The target is a DUF2188 domain-containing protein from Brevundimonas sp.

Target sequence: MITSGRHVISGLRGGWRVRMTGAHKATRVFPTREEAIAFARAETRREGGDLFIHNDDGTVDDVRTYERRVG

Starting antibody Fv, numbered sequentially along each chain: VH: EVQLQQSGTVLARPGTSVKMSCKASGYTFTNYPMHWVKQRPGQGLEWIGSIRPYNGKANYKQKFKGKAKLTAVTSASTAYMEVNSLTNEDSAVYYCTRTDDLGVLEYWGQGTLVTVSA VL: DIQMTQTTSSLSASLGDRVTIGCRASQDLRGVLNWYQQKPDGAVRLLIYYRNNPQSGVPSRFSGSGSGTHFSLTISNLEQEDIGTYFCHQHFNSPLTFGSGTKLEIK

Computed backbone of the complex, before any changes:
Amino acid sequence: MITSGRHVISGLRGGWRVRMTGAHKATRVFPTREEAIAFARAETRREGGDLFIHNDDGTVDDVRTYERRVG
Amino acid sequence: EVQLQQSGTVLARPGTSVKMSCKASGYTFTNYPMHWVKQRPGQGLEWIGSIRPYNGKANYKQKFKGKAKLTAVTSASTAYMEVNSLTNEDSAVYYCTRTDDLGVLEYWGQGTLVTVSA
Amino acid sequence: DIQMTQTTSSLSASLGDRVTIGCRASQDLRGVLNWYQQKPDGAVRLLIYYRNNPQSGVPSRFSGSGSGTHFSLTISNLEQEDIGTYFCHQHFNSPLTFGSGTKLEIK
Repeated sequence: MITSGRHVISGLRGGWRVRMTGAHKATRVFPTREEAIAFARAETRREGGDLFIHNDDGTVDDVRTYERRVG
Repeated sequence: EVQLQQSGTVLARPGTSVKMSCKASGYTFTNYPMHWVKQRPGQGLEWIGSIRPYNGKANYKQKFKGKAKLTAVTSASTAYMEVNSLTNEDSAVYYCTRTDDLGVLEYWGQGTLVTVSA
Repeated sequence: DIQMTQTTSSLSASLGDRVTIGCRASQDLRGVLNWYQQKPDGAVRLLIYYRNNPQSGVPSRFSGSGSGTHFSLTISNLEQEDIGTYFCHQHFNSPLTFGSGTKLEIK
């Protein structure tokens, strides 16, 4: 099974996008990086897994790992 | 189909410059960064830098600052790299490669061979 | 800079074999590790991204594994077309760095 994760990535026309590794889903756009991170963090905390935060050149800046809560 | 077509083999003399090209097709050129990678004969791959065609912003590995210059001409969907003050150490195959939006070097050009000799 | 080490510079194997190519990073990559194949003619293609995600069009006999600082590329049921040099690569920190490569030959 392909490992799922969420990415916060720079948008082409500004803004910041959130999408999943290995899947081409519709991208939700946020005005700021911080807003995209907050959204992606909430989703990743709920499901467990990795959150990849990208620089504006595409490289990965930070990775945060959330274990699925017992619960 | 995404394709990156690089310019042909260069035979150059020490102390000169070379400018090589990477013509992109099959996607919107300004949507993705372009990276450049060096491979000396019989050796591994070394990252040189990247450029965002959208705004022309380039980032370089420290050793290549001032040595390599990355540019992009969006109307021609073409990225360029110029390497100055050529020495034997610059004899290599140079690849252009495009990231996806996850930062992975997804598509590669065929490489440009540069040979520097007296 | 993150150093990427592929201890095995070359290996020789037979058709049908299972081979494993290792890669070690000087610091935790947090899974931001990719694998590339360079054919003898110099052509480079992406095989595996983010540790274990196969690129479209890559045969299922290629798989990636590992975590932290230790990663592996496994090729099962080795075929003639798999001749080439295999590189690991990280884009977690700039500058981007590649392993030194592992040359695979078919005997």

All structures and binding outcomes here are computational predictions, not experimental measurements.

The first candidate carries heavy P33->W + light N52->G, and the predicted result is improved binding. Heavy P33 only grazes target D57, whereas the broad tryptophan ring lies against D56 and D57 and hydrogen-bonds to the D56 backbone, a bond that heavy R52 gives up. Light G52 loses a faint contact with target T3. The added packing plausibly explains the gain, though neither replacement is tested alone. This candidate becomes the template, the design on which further replacements are made.

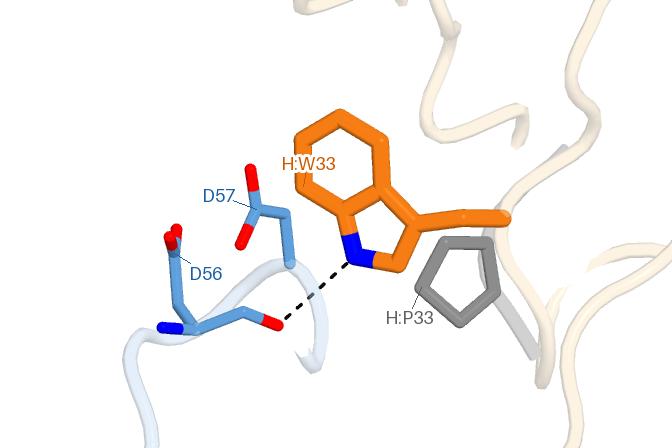
Heavy P33->W beside target D56 and D57, with the old side chain gray, the new one orange and target residues blue. The close-ups each come from a single predicted structure, whose polar contacts are dashed; the text goes by what most predictions agree on, which may be fewer bonds.

Given heavy T30->Y + heavy G103->T, the candidate is expected to bind less well than the template. The tyrosine reaches target L12 from a previously idle position. The threonine packs against target H54 and G58 and hydrogen-bonds to H54, where glycine only brushes G58. These added contacts do not explain the decline, although the loop may need glycine's flexibility. The template stands.

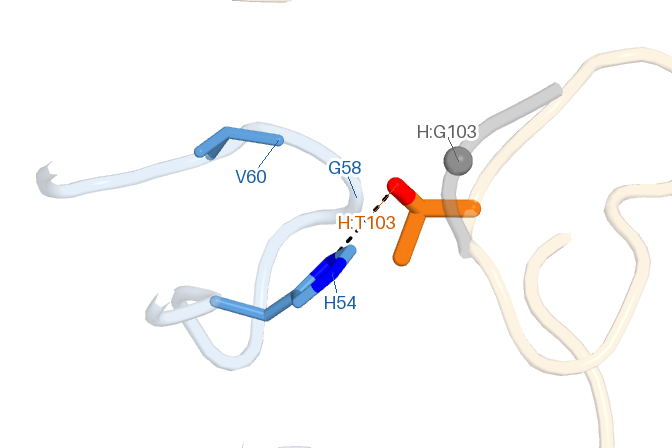
Heavy G103->T with target H54, G58 and V60.

For heavy Y54->E + heavy D101->W, the computed verdict is roughly steady binding. Neither residue at heavy position 54 keeps contact with the target. At heavy 101, salt bridges to target R17 and R19 give way to tryptophan packing against both arginines, while contact with I9 persists. Aromatic packing may compensate for the lost charge pairing. Neither replacement is kept.

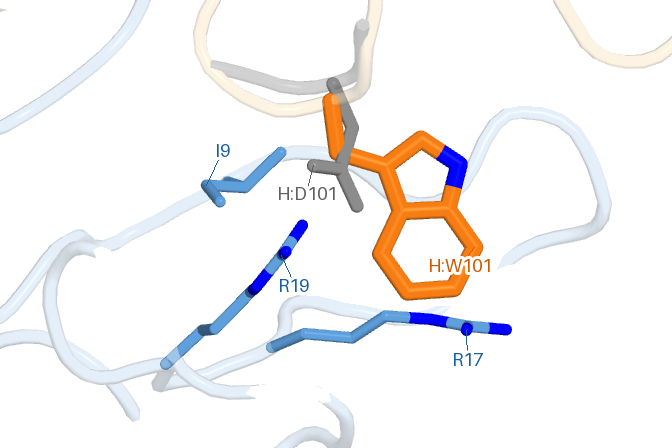
Heavy D101->W with target I9, R17 and R19.

Modelled binding by the light Y49->R + light Y50->E candidate trails that of the template. Light Y49, a framework residue, rests on target G22, a contact that arginine loses. Light Y50 covers target H7, F52 and V60, but glutamate retains only F52. This largely uncharged patch seems to suit aromatic rings better than charged groups, and both tyrosines stay.

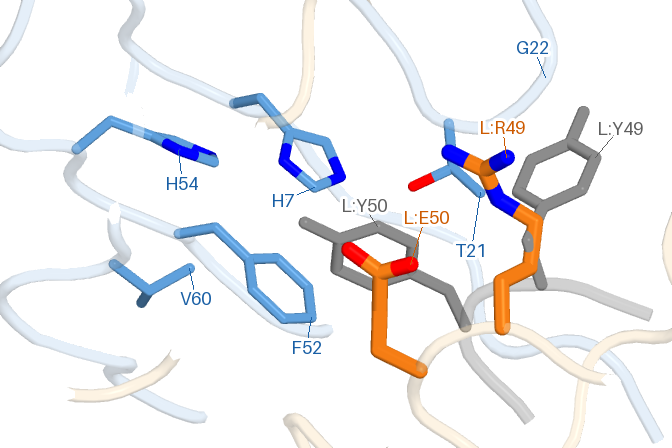
Light Y49->R + light Y50->E near target H7, G22, F52 and V60.

Predicted affinity for heavy D101->N + light Y50->R goes down. Neutral asparagine cannot form aspartate's salt bridges to target R17 and R19 and, unlike tryptophan, offers little packing in return. Light R50 still meets target H7 and F52 but loses V60. Either replacement could be responsible, and both are dropped.

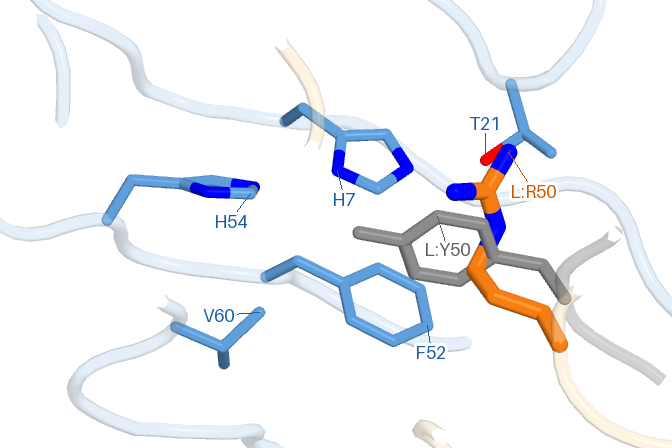
Light Y50->R with target H7, F52 and V60.

The bottom line on light R30->N + light R51->W is much poorer predicted binding. The long light R30 side chain hydrogen-bonds to the target V63 backbone and to T65; the shorter asparagine keeps only the packing against V63. Light W51 firms up a marginal contact with target I2. The lost hydrogen bonds are the likelier cause, though the bulky tryptophan may contribute. The template is unchanged.

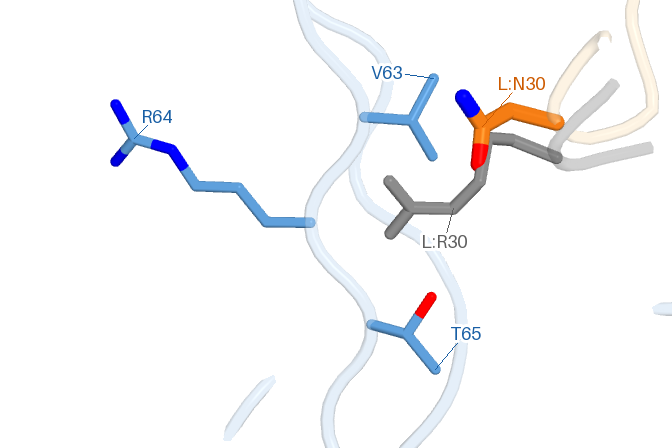
Light R30->N beside target V63, R64 and T65.

With heavy W33->Y + heavy L102->E, binding is expected to fall short of the template's. The tyrosine hydrogen-bonds to the backbones of target D56 and D57. Heavy L102 lies against target H7, I9 and R19, whereas glutamate loses I9, meets T21, forms a salt bridge with R19 and bonds to the G22 backbone. These polar gains may not repay the cost of stripping water from a charged group. The pair is set aside.

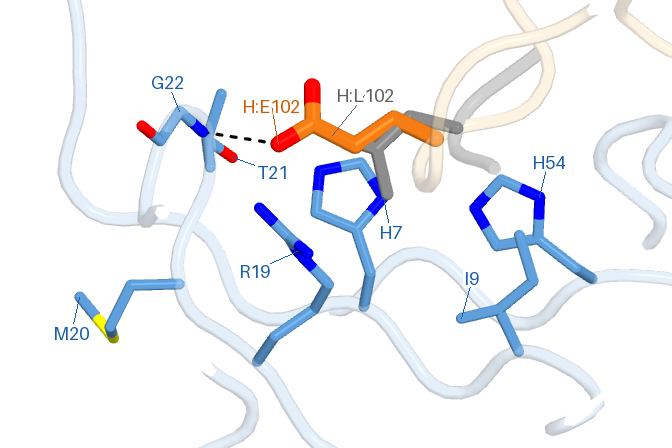
Heavy L102->E among target H7, I9, R19, T21 and G22.

The computed verdict on heavy N31->D + heavy T99->Q is improved binding. Aspartate loosens the contact with target L12, while the longer glutamine just reaches target D57 and G58, where threonine has no lasting contact. Elsewhere, light F92 gains a backbone hydrogen bond with target V60. These small shifts do not clearly explain the improvement. Both replacements enter the template.

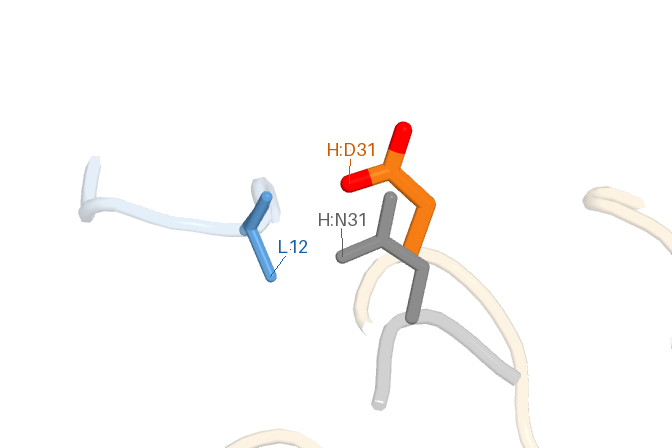
Heavy N31->D beside target L12.

Binding by the heavy Y54->I + heavy L102->K candidate is predicted to lag behind the template's. Isoleucine merely brushes target L12. Lysine trades leucine's packing against target H7 and R19 for contact with T21, and puts a positive charge near R19. Lost packing and repulsion are both plausible costs, and the template is retained.

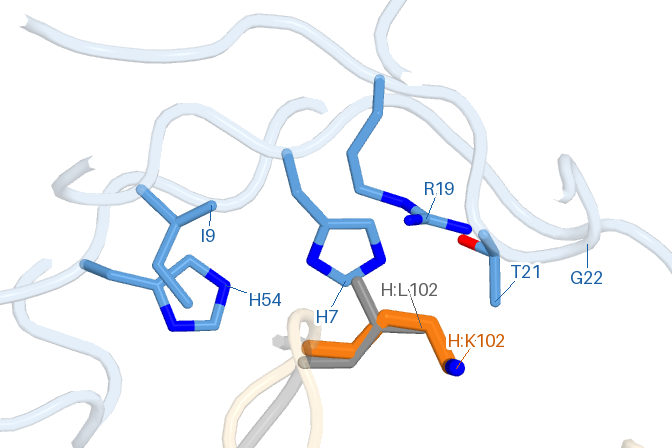
Heavy L102->K with target H7, R19 and T21.

Predicted affinity for heavy Y54->H + heavy L102->P falls. The new histidine, like the tyrosine, makes no stable target contact. Proline keeps target H7 and gains a backbone hydrogen bond to target H54, but leaves R19. Glutamate, lysine and proline all appear in poorer candidates, suggesting that leucine's nonpolar shape suits this site, although each comes with another replacement. This pair is also discarded.

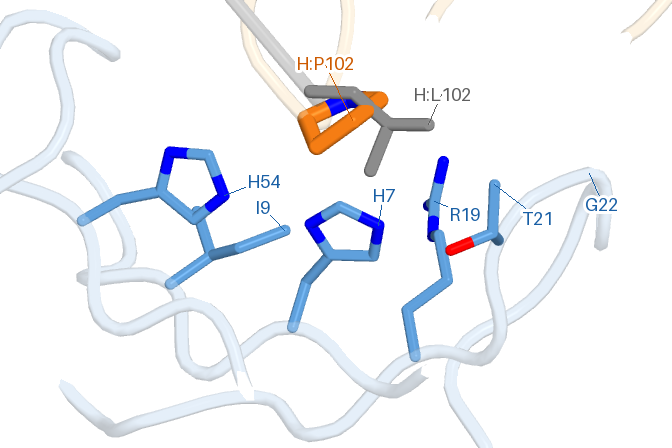
Heavy L102->P with target H7, R19 and H54.

For heavy W33->Y + heavy R52->G, the predicted result is poorer binding. Tyrosine keeps contact with target D57 but loses tryptophan's packing and hydrogen bond at D56. Glycine removes the salt bridge that heavy R52 makes to that same aspartate in the template. Releasing target D56 from both positions probably accounts for the decline, and neither replacement is adopted.

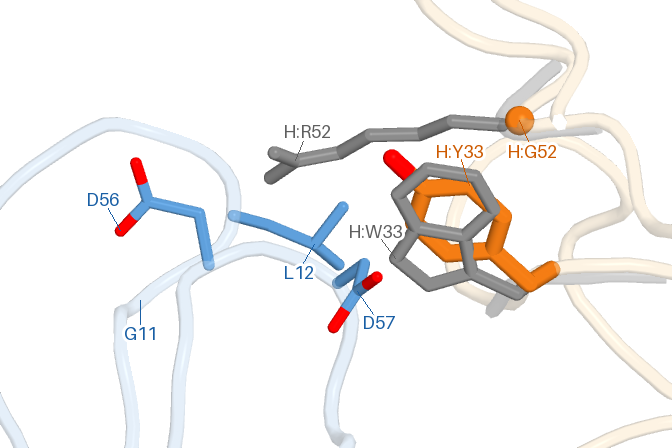
Heavy W33->Y + heavy R52->G near target L12, D56 and D57.

Given light N53->Y + light F92->Y, the candidate is expected to surpass the template in binding. Light N53 only skims target I2 and T21, whereas tyrosine packs against I2, T21 and G22 and hydrogen-bonds to the T3 backbone. Light Y92 keeps the packing and backbone bond at target V60 but loses those at D61. The contacts point to light Y53, whose ring can span these loops, without proving it responsible. Both replacements join the template.

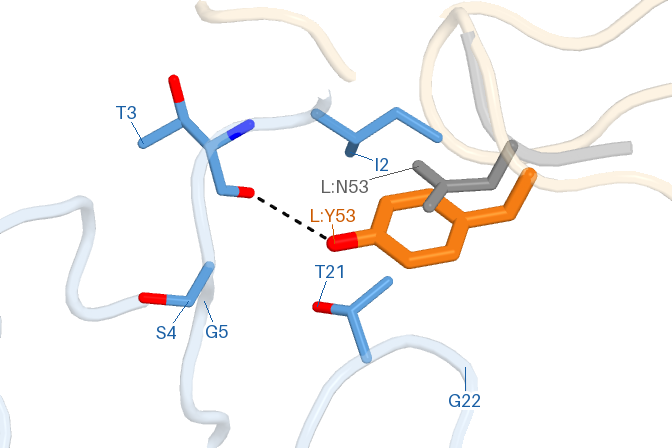
Light N53->Y among target I2, T3, T21 and G22.

The modelled verdict on heavy R52->L + light Y53->T is about the same binding. Leucine forfeits the salt bridge to target D56, and threonine keeps only target T21 from the tyrosine's contacts. Meanwhile, heavy D31 gains a salt bridge with target R13, and light Y49 bonds to the target T21 backbone. These gains may offset the losses, so neither original side chain appears indispensable. The template stays as it is.

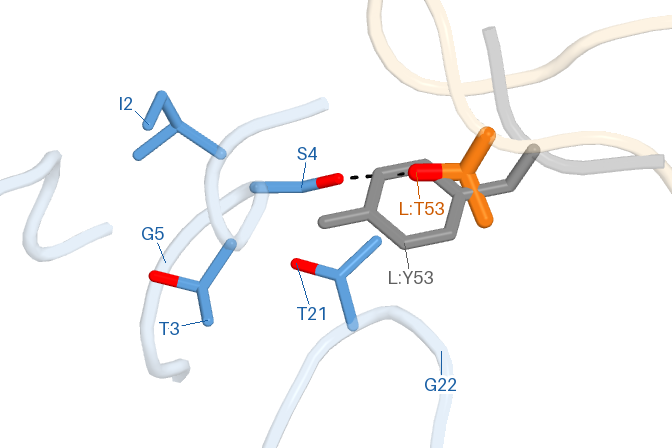
Light Y53->T with target I2, T3, T21 and G22.

Computed binding by the light Y49->W + light Y53->R candidate trails the template's. Tryptophan shifts its position's contact from target G22 to T21. Arginine preserves the contacts with target I2, T3 and T21 but also leaves G22, and light Y50 loses T21. A poorer fit around this target loop may be the cause. Neither replacement is carried forward.

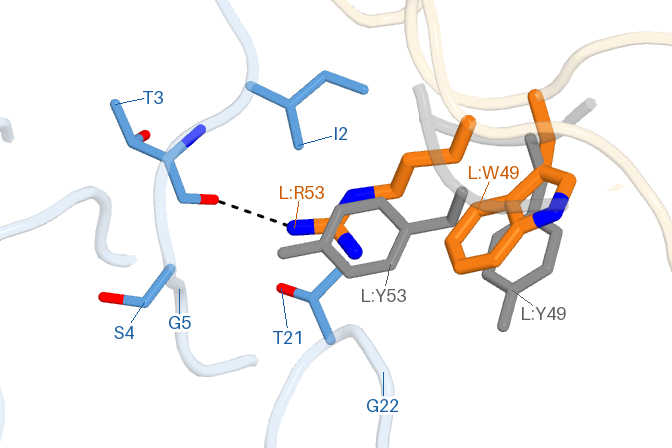
Light Y49->W + light Y53->R near target I2, T3, T21 and G22.

Predicted affinity for light Y92->L + light N93->S stays about the same. Leucine preserves both the packing and the backbone hydrogen bond with target V60, while serine keeps a faint contact with target T59 and loses one with V60. A bond between backbones requires no particular side chain, which may explain the tolerance. The template is kept.

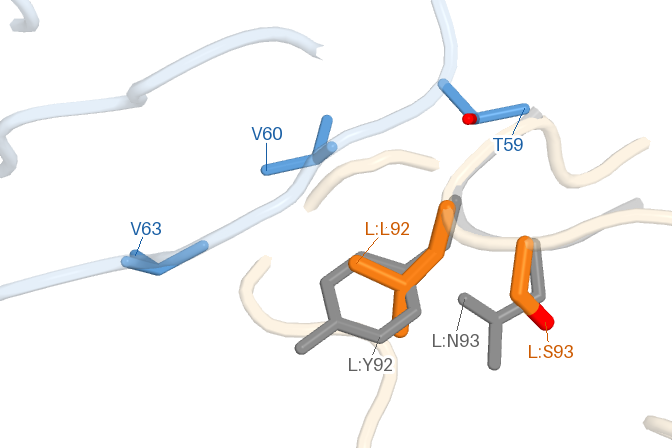
Light Y92->L + light N93->S beside target T59, V60 and V63.

The best design overall combines heavy N31->D + P33->W + T99->Q with light N52->G + N53->Y + F92->Y. It is predicted to bind far better than the starting antibody, and its interface is modelled with confidence.

Final sequence: VH: EVQLQQSGTVLARPGTSVKMSCKASGYTFTDYWMHWVKQRPGQGLEWIGSIRPYNGKANYKQKFKGKAKLTAVTSASTAYMEVNSLTNEDSAVYYCTRQDDLGVLEYWGQGTLVTVSA VL: DIQMTQTTSSLSASLGDRVTIGCRASQDLRGVLNWYQQKPDGAVRLLIYYRGYPQSGVPSRFSGSGSGTHFSLTISNLEQEDIGTYFCHQHYNSPLTFGSGTKLEIK

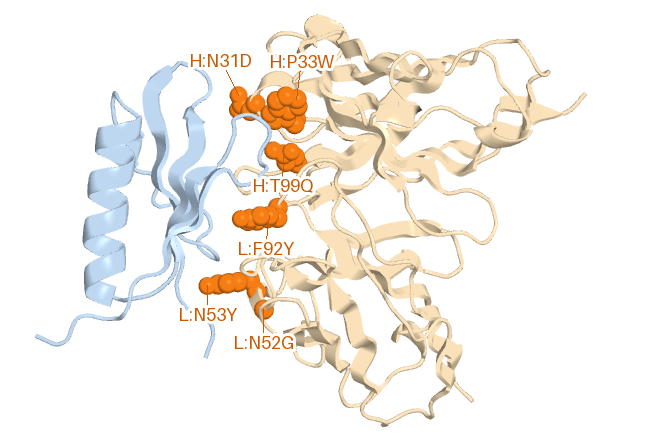
The final complex, with the target pale blue, the binder pale orange and side chains that differ from the start as orange spheres.

On the heavy chain, the predictions favor a large aromatic residue, W33, against target D56 and D57, and a nonpolar L102 against target H7, R19 and T21. Heavy D31 and Q99 are favored as a pair, with Q99 bonding to the target D57 backbone in the final model. Heavy 101 appears to accept either an acid that pairs with target R19 or a ring that packs against it.

On the light chain, they favor a long hydrogen-bond donor, R30, at target V63 and T65, and tyrosines at 49, 50 and 53 across target I2, H7, T21, G22 and F52. Light V32, never varied, supplies nonpolar packing against target F52 and V60. Light 92 can be aromatic or aliphatic while its backbone pairs with target V60, and light T53 is tolerated alongside heavy L52.

The predictions argue against charge or proline at heavy 102, charge at light 49 and 50, shortening light R30, and giving up the contacts of both heavy W33 and R52 with target D56. Because every candidate changes two positions, each preference for a single residue remains an inference.